# Side-chain replacements in a minibinder against NEURL4

The target is human Neuralized-like protein 4 (NEURL4).

Target sequence: TLEFLENHGKNILLSNGNRTATRVASYNQGIVVINQPLVPQLLVQVRIDFLNRQWTSSLVLGVITCAPERLNFPASACALKRAAWLLRGRGVFHNGLKICEKFGPNLDTCPEGTILGLRLDSSGGLHLHVNGVDQGVAVPDVPQPCHALVDLYGQCEQVTIVNP

Starting binder sequence: SPEEIVEEVKKLIEEAIELAMKGDLTKAVELLQKALDLVNKLGDTELQKAVDDALKAIDNGDPWLAELILDEALELAEEKSE

Backbone model:
């Protein structure tokens, strides 16, 4: 069963059998990681449950390839300088550097109720899904094993893992 | 004392980041300018550059980049005060 790991950002409270993550303070310290690595045919989906529009930016979504159980998370996902591929706004980032200016929809504009999904294809390509629609390959060759990561940043205060 | 100045700089930077993330860029810049004045008194060239770069990021419409720069600078400042 997919759950968020108990090792998470300092401002996160897990609930709903560790399938719901809530950021309970500030705008950052909200990194959560899915407990199982991505494999071909596994679609990890989260629903945006609650947004606070007082902040100007929203969640970050992506993968890490290092072991997440004992990782010290920085205040925000984009400060990860090793083993991270991240989607923020419309950009794709690798280890803190933007590698694609524009991929898919702008995550900063996704409303409450949006279901965001990540999966690997058979070639190791990372796909973003939005409300069930495959947006294509964001990253062509992600090393395995990797784990899905959500940073409940800024506007995004609650997400829940949902079944496909 | 230098330690007290560093603590005041950290408070100003933390408050400025929160304001910038809420979109109050005018107030955020005011606080970062105060922080820069204090950092200049310290003579800490790394922290000077970080605050300057953060101000430039806000001026260019990228307060998220400013947050990233400043969070890294605060971590370095804490290492020096230990």
């Amino acid at each position: 069963t997919l759950e968020f790991l108990e090792n998470h950002g300092k401002n996160i409270l897990l609930s709903n059998g560790n399938r719901t993550a809530t950021r309970v303070a500030s705008y950052n310290q909200g990194i959560v990681v899915i407990n199982q690595p991505l494999v071909p045919q596994l679609l990890v989906q989260v629903r945006i449950d609650f947004l606070n529009r007082q902040w100007t930016s929203s969640l970050v979504l992506g993968v890490i390839t290092c072991a997440p159980e004992r990782l010290n998370f920085p205040a925000s996902a984009c400060a990860l300088k090793r083993a991270a591929w991240l989607l923020r706004g419309r950009g794709v980032f690798h280890n803190g550097l933007k590698i694609c200016e524009k991929f898919g929809p702008n995550l900063d504009t996704c409303p409450e109720g949006t279901i965001l999904g990540l999966r690997l294809d058979s070639s190791g390509g990372l796909h973003l899904h939005v409300n069930g629609v495959d947006q294509g390959v964001a990253v062509p060759d992600v090393p395995q094993p990797c784990h899905a990561l959500v940073d409940l940043y800024g506007q995004c205060e609650q997400v829940t893992i949902v079944n496909p | 004392s230098p330690e007290e100045i560093v603590e005041e700089v950290k408070k100003l930077i933390e408050e400025a980041i929160e304001l910038a993330m809420k979109g109050d860029l005018t107030k955020a810049v005011e606080l970062l300018q105060k922080a820069l004045d204090l950092v200049n008194k310290l003579g800490d060239t790394e922290l000077q550059k970080a605050v300057d770069d953060a101000l430039k990021a806000i001026d260019n419409g990228d307060p998220w980049l400013a947050e990233l720069i400043l969070d890294e600078a605060l971590e370095l400042a804490e290492e020096k005060s230990e």

Every structure and binding outcome described here is computationally predicted, not measured.

## 1. E67I/L68Y

The binder bearing E67I/L68Y is predicted to engage the target as poorly as the starting design does. Both replacements lie in helix 4, one removing a negative charge and the other adding an aromatic ring. Neither binder is placed reliably on the target, so contacts cannot be compared. The starting design remains the current lead.

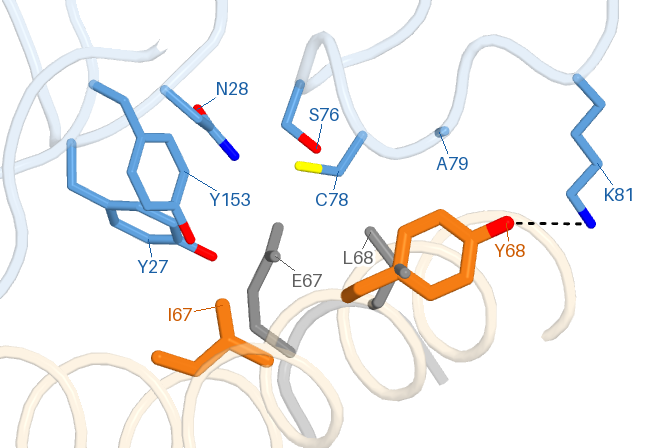
Binder replacements E67I/L68Y near target Y27, S76, C78 and Y153, with old side chains gray, new ones orange and target residues blue. In every panel, a dashed line is a polar contact in that particular model; the text counts only contacts that most of the models share.

## 2. V6I/E18W/N60K/D71S

Carrying V6I/E18W/N60K/D71S, the binder improves on the current lead in predicted binding. The replacements span helices 1, 3 and 4, removing two acidic side chains and adding a lysine and a large aromatic ring. The binding geometry is still uncertain, so no contact explains the gain. All four are carried forward.

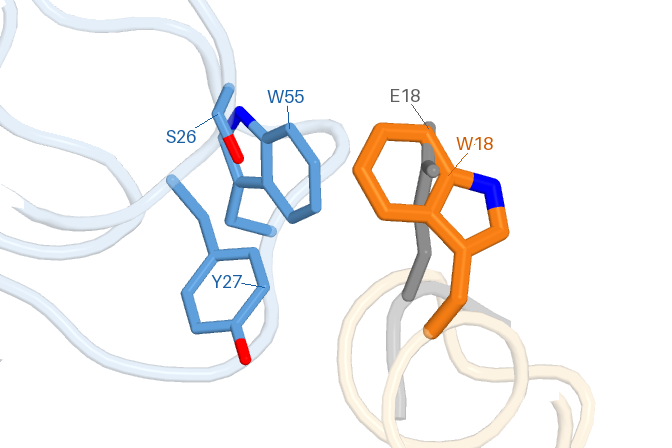
Binder replacement E18W beside target S26, Y27 and W55.

## 3. I17E/W64H/L68F

With I17E/W64H/L68F present, the binder's hold on the target is expected to loosen. Position 17 in helix 1 becomes charged, while helix 4 receives a smaller, more polar ring at 64 and a bulkier residue at 68. Loss of hydrophobic surface at 17 or 64 might be responsible, but neither complex is dependable enough to tell. The mutant is set aside.

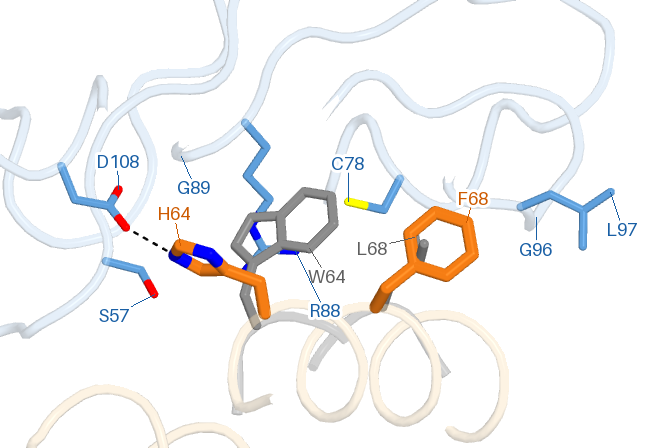
Binder replacements W64H/L68F near target S57, C78, R88 and G96, with the old binder superimposed on the new pose.

## 4. V9I/L25K/L47F/L65Y

The V9I/L25K/L47F/L65Y mutant's predicted affinity for the target increases greatly, and it becomes the current lead. A well-defined complex now emerges, in which binder Y65, in helix 4, rests against target F93 and K98. A tyrosine ring suits both the aromatic strand residue and the aliphatic stem of the lysine.

Binder I9, K25 and F47, in helices 1, 2 and 3 respectively, make no consistent contact with the target, although they could influence how the helices sit together. The gain therefore cannot be assigned to L65Y alone.

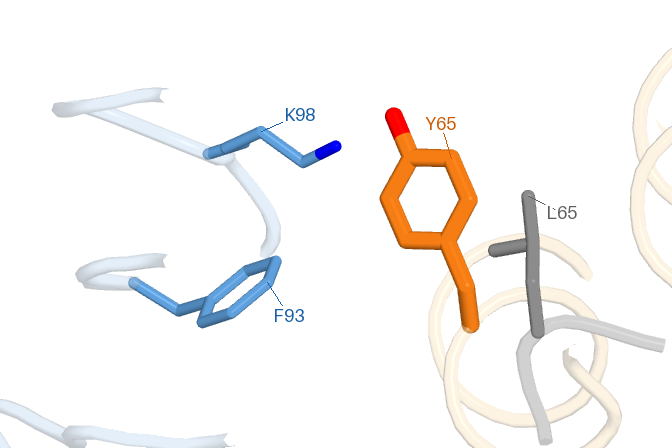
Binder replacement L65Y beside target F93 and K98.

## 5. E67Q/S71D

For E67Q/S71D, the model indicates that binding is probably impaired. In the current lead, binder E67 in helix 4 hydrogen-bonds to target loop residues S76 and Y153 and lies against target C78. Q67 only grazes target Y27, S76 and C78, perhaps because a neutral amide accepts hydrogen bonds less well than a carboxylate.

One turn along, binder S71 hydrogen-bonds to target K81, whereas D71 here merely brushes target C78 and A79. Either loss could matter, and the mutant is not kept.

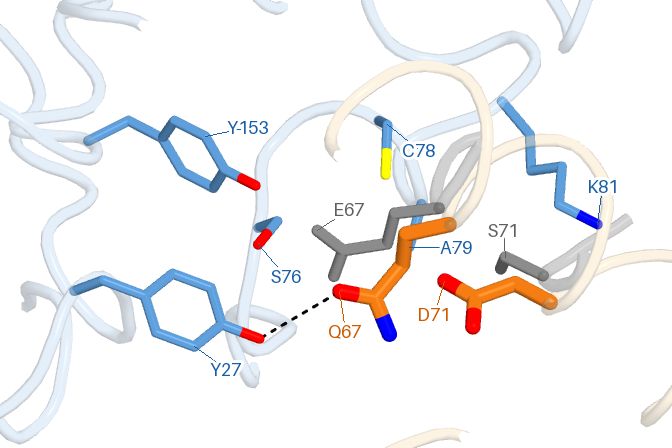
Binder replacements E67Q/S71D near target S76, C78, A79, K81 and Y153.

## 6. S71D/E72Y

The binder bearing S71D/E72Y is modelled as engaging the target slightly more tightly than the current lead does. Binder D71 now exchanges the serine's hydrogen bond for a salt bridge to target K81 and also meets target helix residue A79. Binder Y72 gives up the glutamate's salt bridge to that lysine and lies against target K81, N95 and G96. Elsewhere, binder M21 loses a backbone hydrogen bond to target T56.

Both replacements are carried forward. Since S71D also occurs in mutant 5, the probable setback there may stem from E67Q, though neither mutant isolates it.

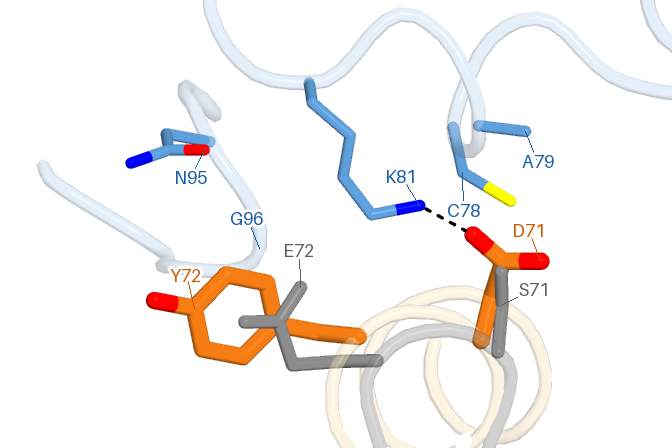
Binder replacements S71D/E72Y near target A79, K81, N95 and G96.

## 7. P63E/Y72E

Carrying P63E/Y72E, the binder is essentially unchanged from the current lead in computed binding. At the start of helix 4, P63 rests on target T56, whereas E63 hydrogen-bonds to target T56 and S57. Binder E72 still touches target K81 but no longer reaches N95 or G96.

Target S76 gains a hydrogen bond from binder W64 and loses its bond with binder E67. Binder W18 and D71 also lose packing against target W55 and A79, respectively. These changes may cancel out, and the current lead stands.

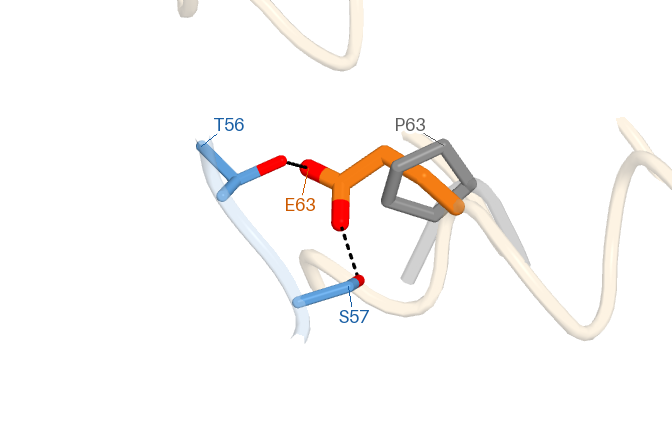
Binder replacement P63E beside target T56 and S57.

## 8. L68F/Y72E

With L68F/Y72E present, the binder's hold is expected to stay about the same. Binder F68 keeps the leucine's contacts with target C78, F93 and G96 and extends to L97. Binder E72 forms a salt bridge to target K81 and still touches G96.

Backbone hydrogen bonds form from binder M21 and W64 to target T56 and S57, respectively, and binder D71 meets target C78. However, binder W18 parts from target W55, and binder W64 from target L86. Contacts appear to be redistributed without net benefit, and the mutant is not retained.

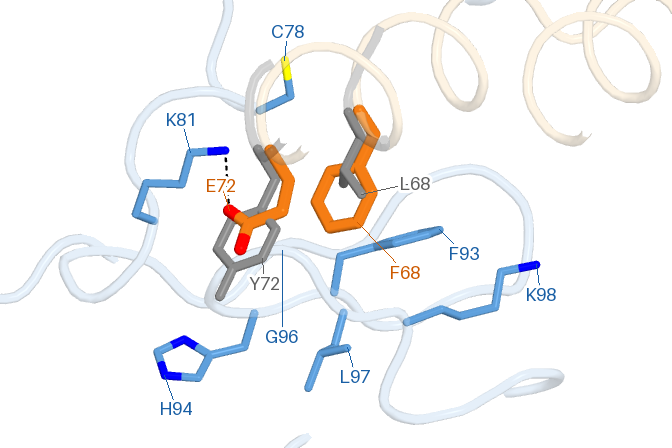
Binder replacements L68F/Y72E near target C78, K81, F93, G96 and L97.

## 9. P63T/Y72E

The P63T/Y72E mutant's predicted affinity decreases slightly. Binder T63 hydrogen-bonds to target T56 in place of the proline's packing. Binder E72 pairs with target K81 but lacks the tyrosine's reach to N95 and G96.

Meanwhile, binder E75 loses its own salt bridge to that lysine, and binder W18 loses contact with target W55. The new ion pair may simply displace another, leaving the lost packing uncompensated. The current lead is kept.

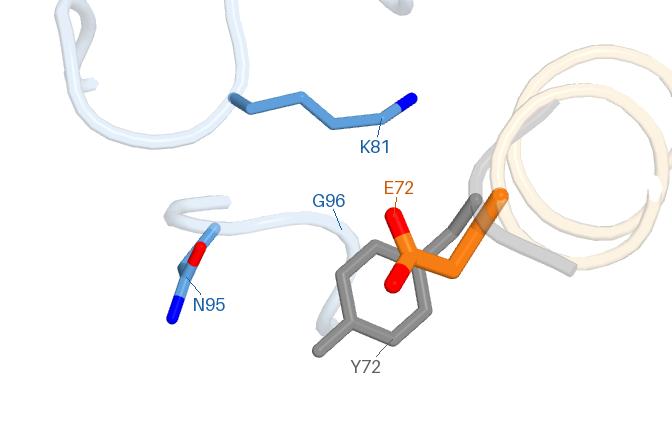
Binder replacement Y72E beside target K81, N95 and G96.

## 10. Y65M/Y72E

For Y65M/Y72E, the model indicates slightly improved binding. The flexible, hydrophobic binder M65 preserves the tyrosine's contact with target F93 but not with K98, which suggests the latter is dispensable. Binder E72 trades the ring's packing for a salt bridge to target K81, while binder E75 loses its bridge.

Binder M21 regains its backbone hydrogen bond to target T56, and binder W64 separates from target L86. Y72E brings no gain in mutants 7 to 9, hinting that methionine or the combination matters. This mutant becomes the current lead.

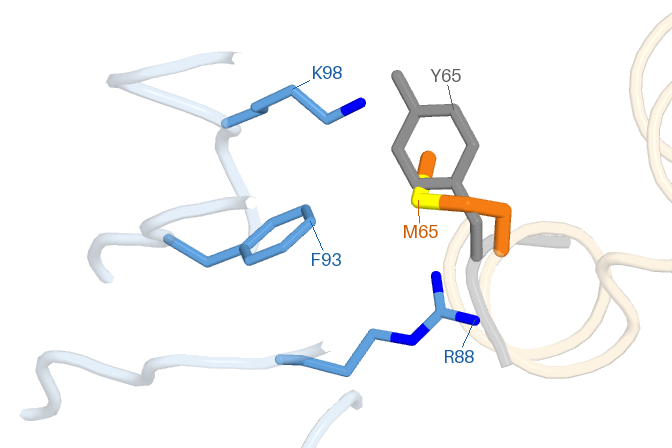
Binder replacement Y65M beside target R88, F93 and K98.

## 11. A20T/M65Y

The binder bearing A20T/M65Y is predicted to engage the target less tightly than the current lead does. In helix 1, A20 only skims target T56, whereas T20 forms a backbone hydrogen bond to it. Binder Y65 reaches target K98 as well as F93, and binder W64 recovers target L86.

These added contacts do not explain the decline. One possibility is that β-branched threonine fits the helix less well than alanine. The mutant is dropped.

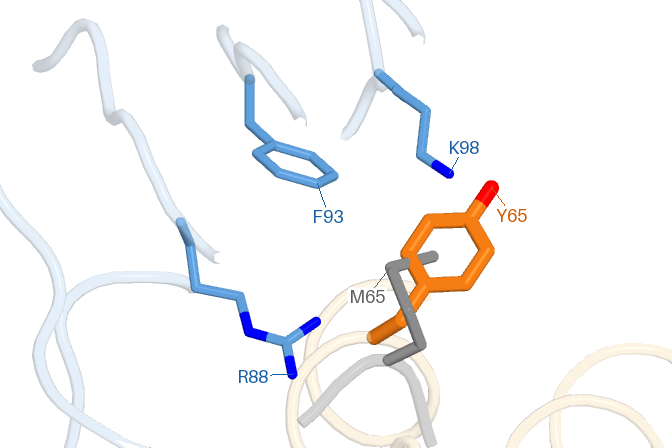
Binder replacement M65Y beside target R88, F93 and K98.

## 12. W18Y/M65F/E72Q

Carrying W18Y/M65F/E72Q, the binder roughly matches the current lead in modelled binding. Binder Y18 lies against target loop residues Y27 and W55, as tryptophan does, and binder F65 takes over the methionine's contact with target F93.

Binder Q72 forfeits the salt bridge and has only marginal contact with target K81, N95 and G96. That bridge thus seems inessential, unless the other replacements offset its loss. The current lead stays.

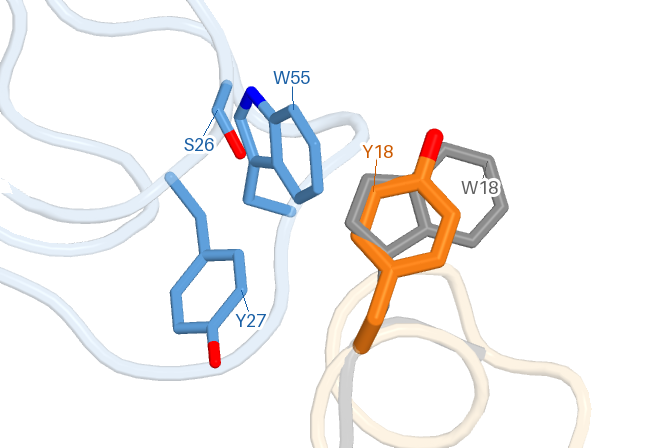
Binder replacement W18Y beside target S26, Y27 and W55.

## 13. K25Q/M65Y

With K25Q/M65Y present, the binder's hold is expected to remain much the same. Neither residue at binder position 25 contacts the target consistently, and binder Y65 again adds target K98 to F93.

In helix 1, W18 gains contact with target S26, A20 forms a backbone hydrogen bond to target T56, and M21 shifts its packing from target T56 to S57. The replacements are not carried forward.

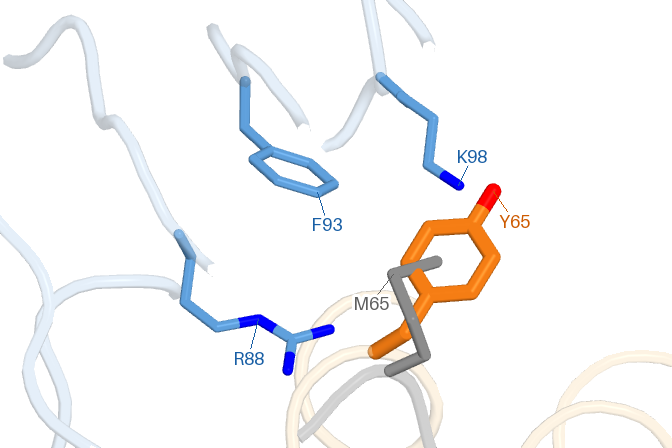
Binder replacement M65Y with target R88, F93 and K98.

## 14. K60H/M65Y

The K60H/M65Y mutant's computed affinity is approximately maintained, leaving the current lead in place. Binder position 60, in helix 3, has no persistent target contact before or after. Binder Y65 again adds target K98, and binder W64 regains target L86. A backbone hydrogen bond to target T56 passes from binder M21 to A20, and binder W18 loses target W55.

Because M65Y is tolerated here and in mutant 13, A20T is the likelier cause of the decline in mutant 11.

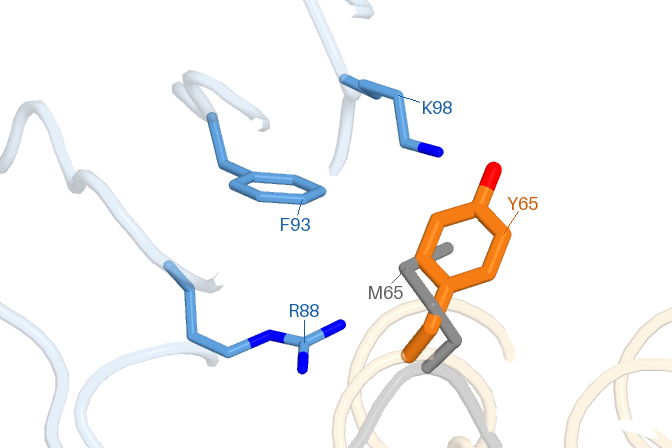
Binder replacement M65Y near target R88, F93 and K98.

## Final design and predicted preferences

Mutant 10 is the best design overall, with far better predicted binding than the start. Its net replacements are V6I/V9I/E18W/L25K/L47F/N60K/L65M.

Final binder sequence: SPEEIIEEIKKLIEEAIWLAMKGDKTKAVELLQKALDLVNKLGDTEFQKAVDDALKAIDKGDPWMAELILDEALELAEEKSE

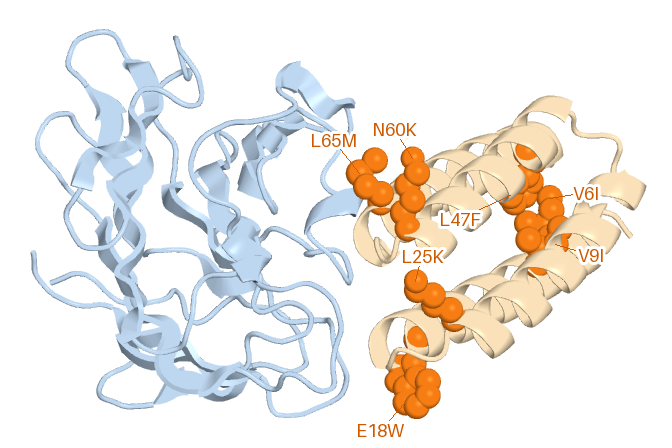
The final complex, with the target pale blue, the binder pale orange and side chains that differ from the start as orange spheres.

The predictions favor an interface carried by binder helices 1 and 4. In helix 1, hydrophobic I17 and M21, an aromatic residue at 18 and K22 together cover target Y27 and W55, while the M21 backbone bonds to target T56. In helix 4, bulky W64 lies against target V60, C78, R88, F93 and Y153. Hydrophobic residues at binder 65 and 68 also meet target F93; methionine and leucine suffice, and aromatic alternatives show no clear advantage.

Acidic binder residues border this patch: D62 pairs with target R88, E67 hydrogen-bonds to target S76 and Y153, and D71 and the more tolerant E72 pair with target K81. Although the evidence comes from combined replacements, the predictions argue against making binder positions 17 and 64 more polar together, against threonine at 20 and, more tentatively, against threonine at 63 or neutralizing E67.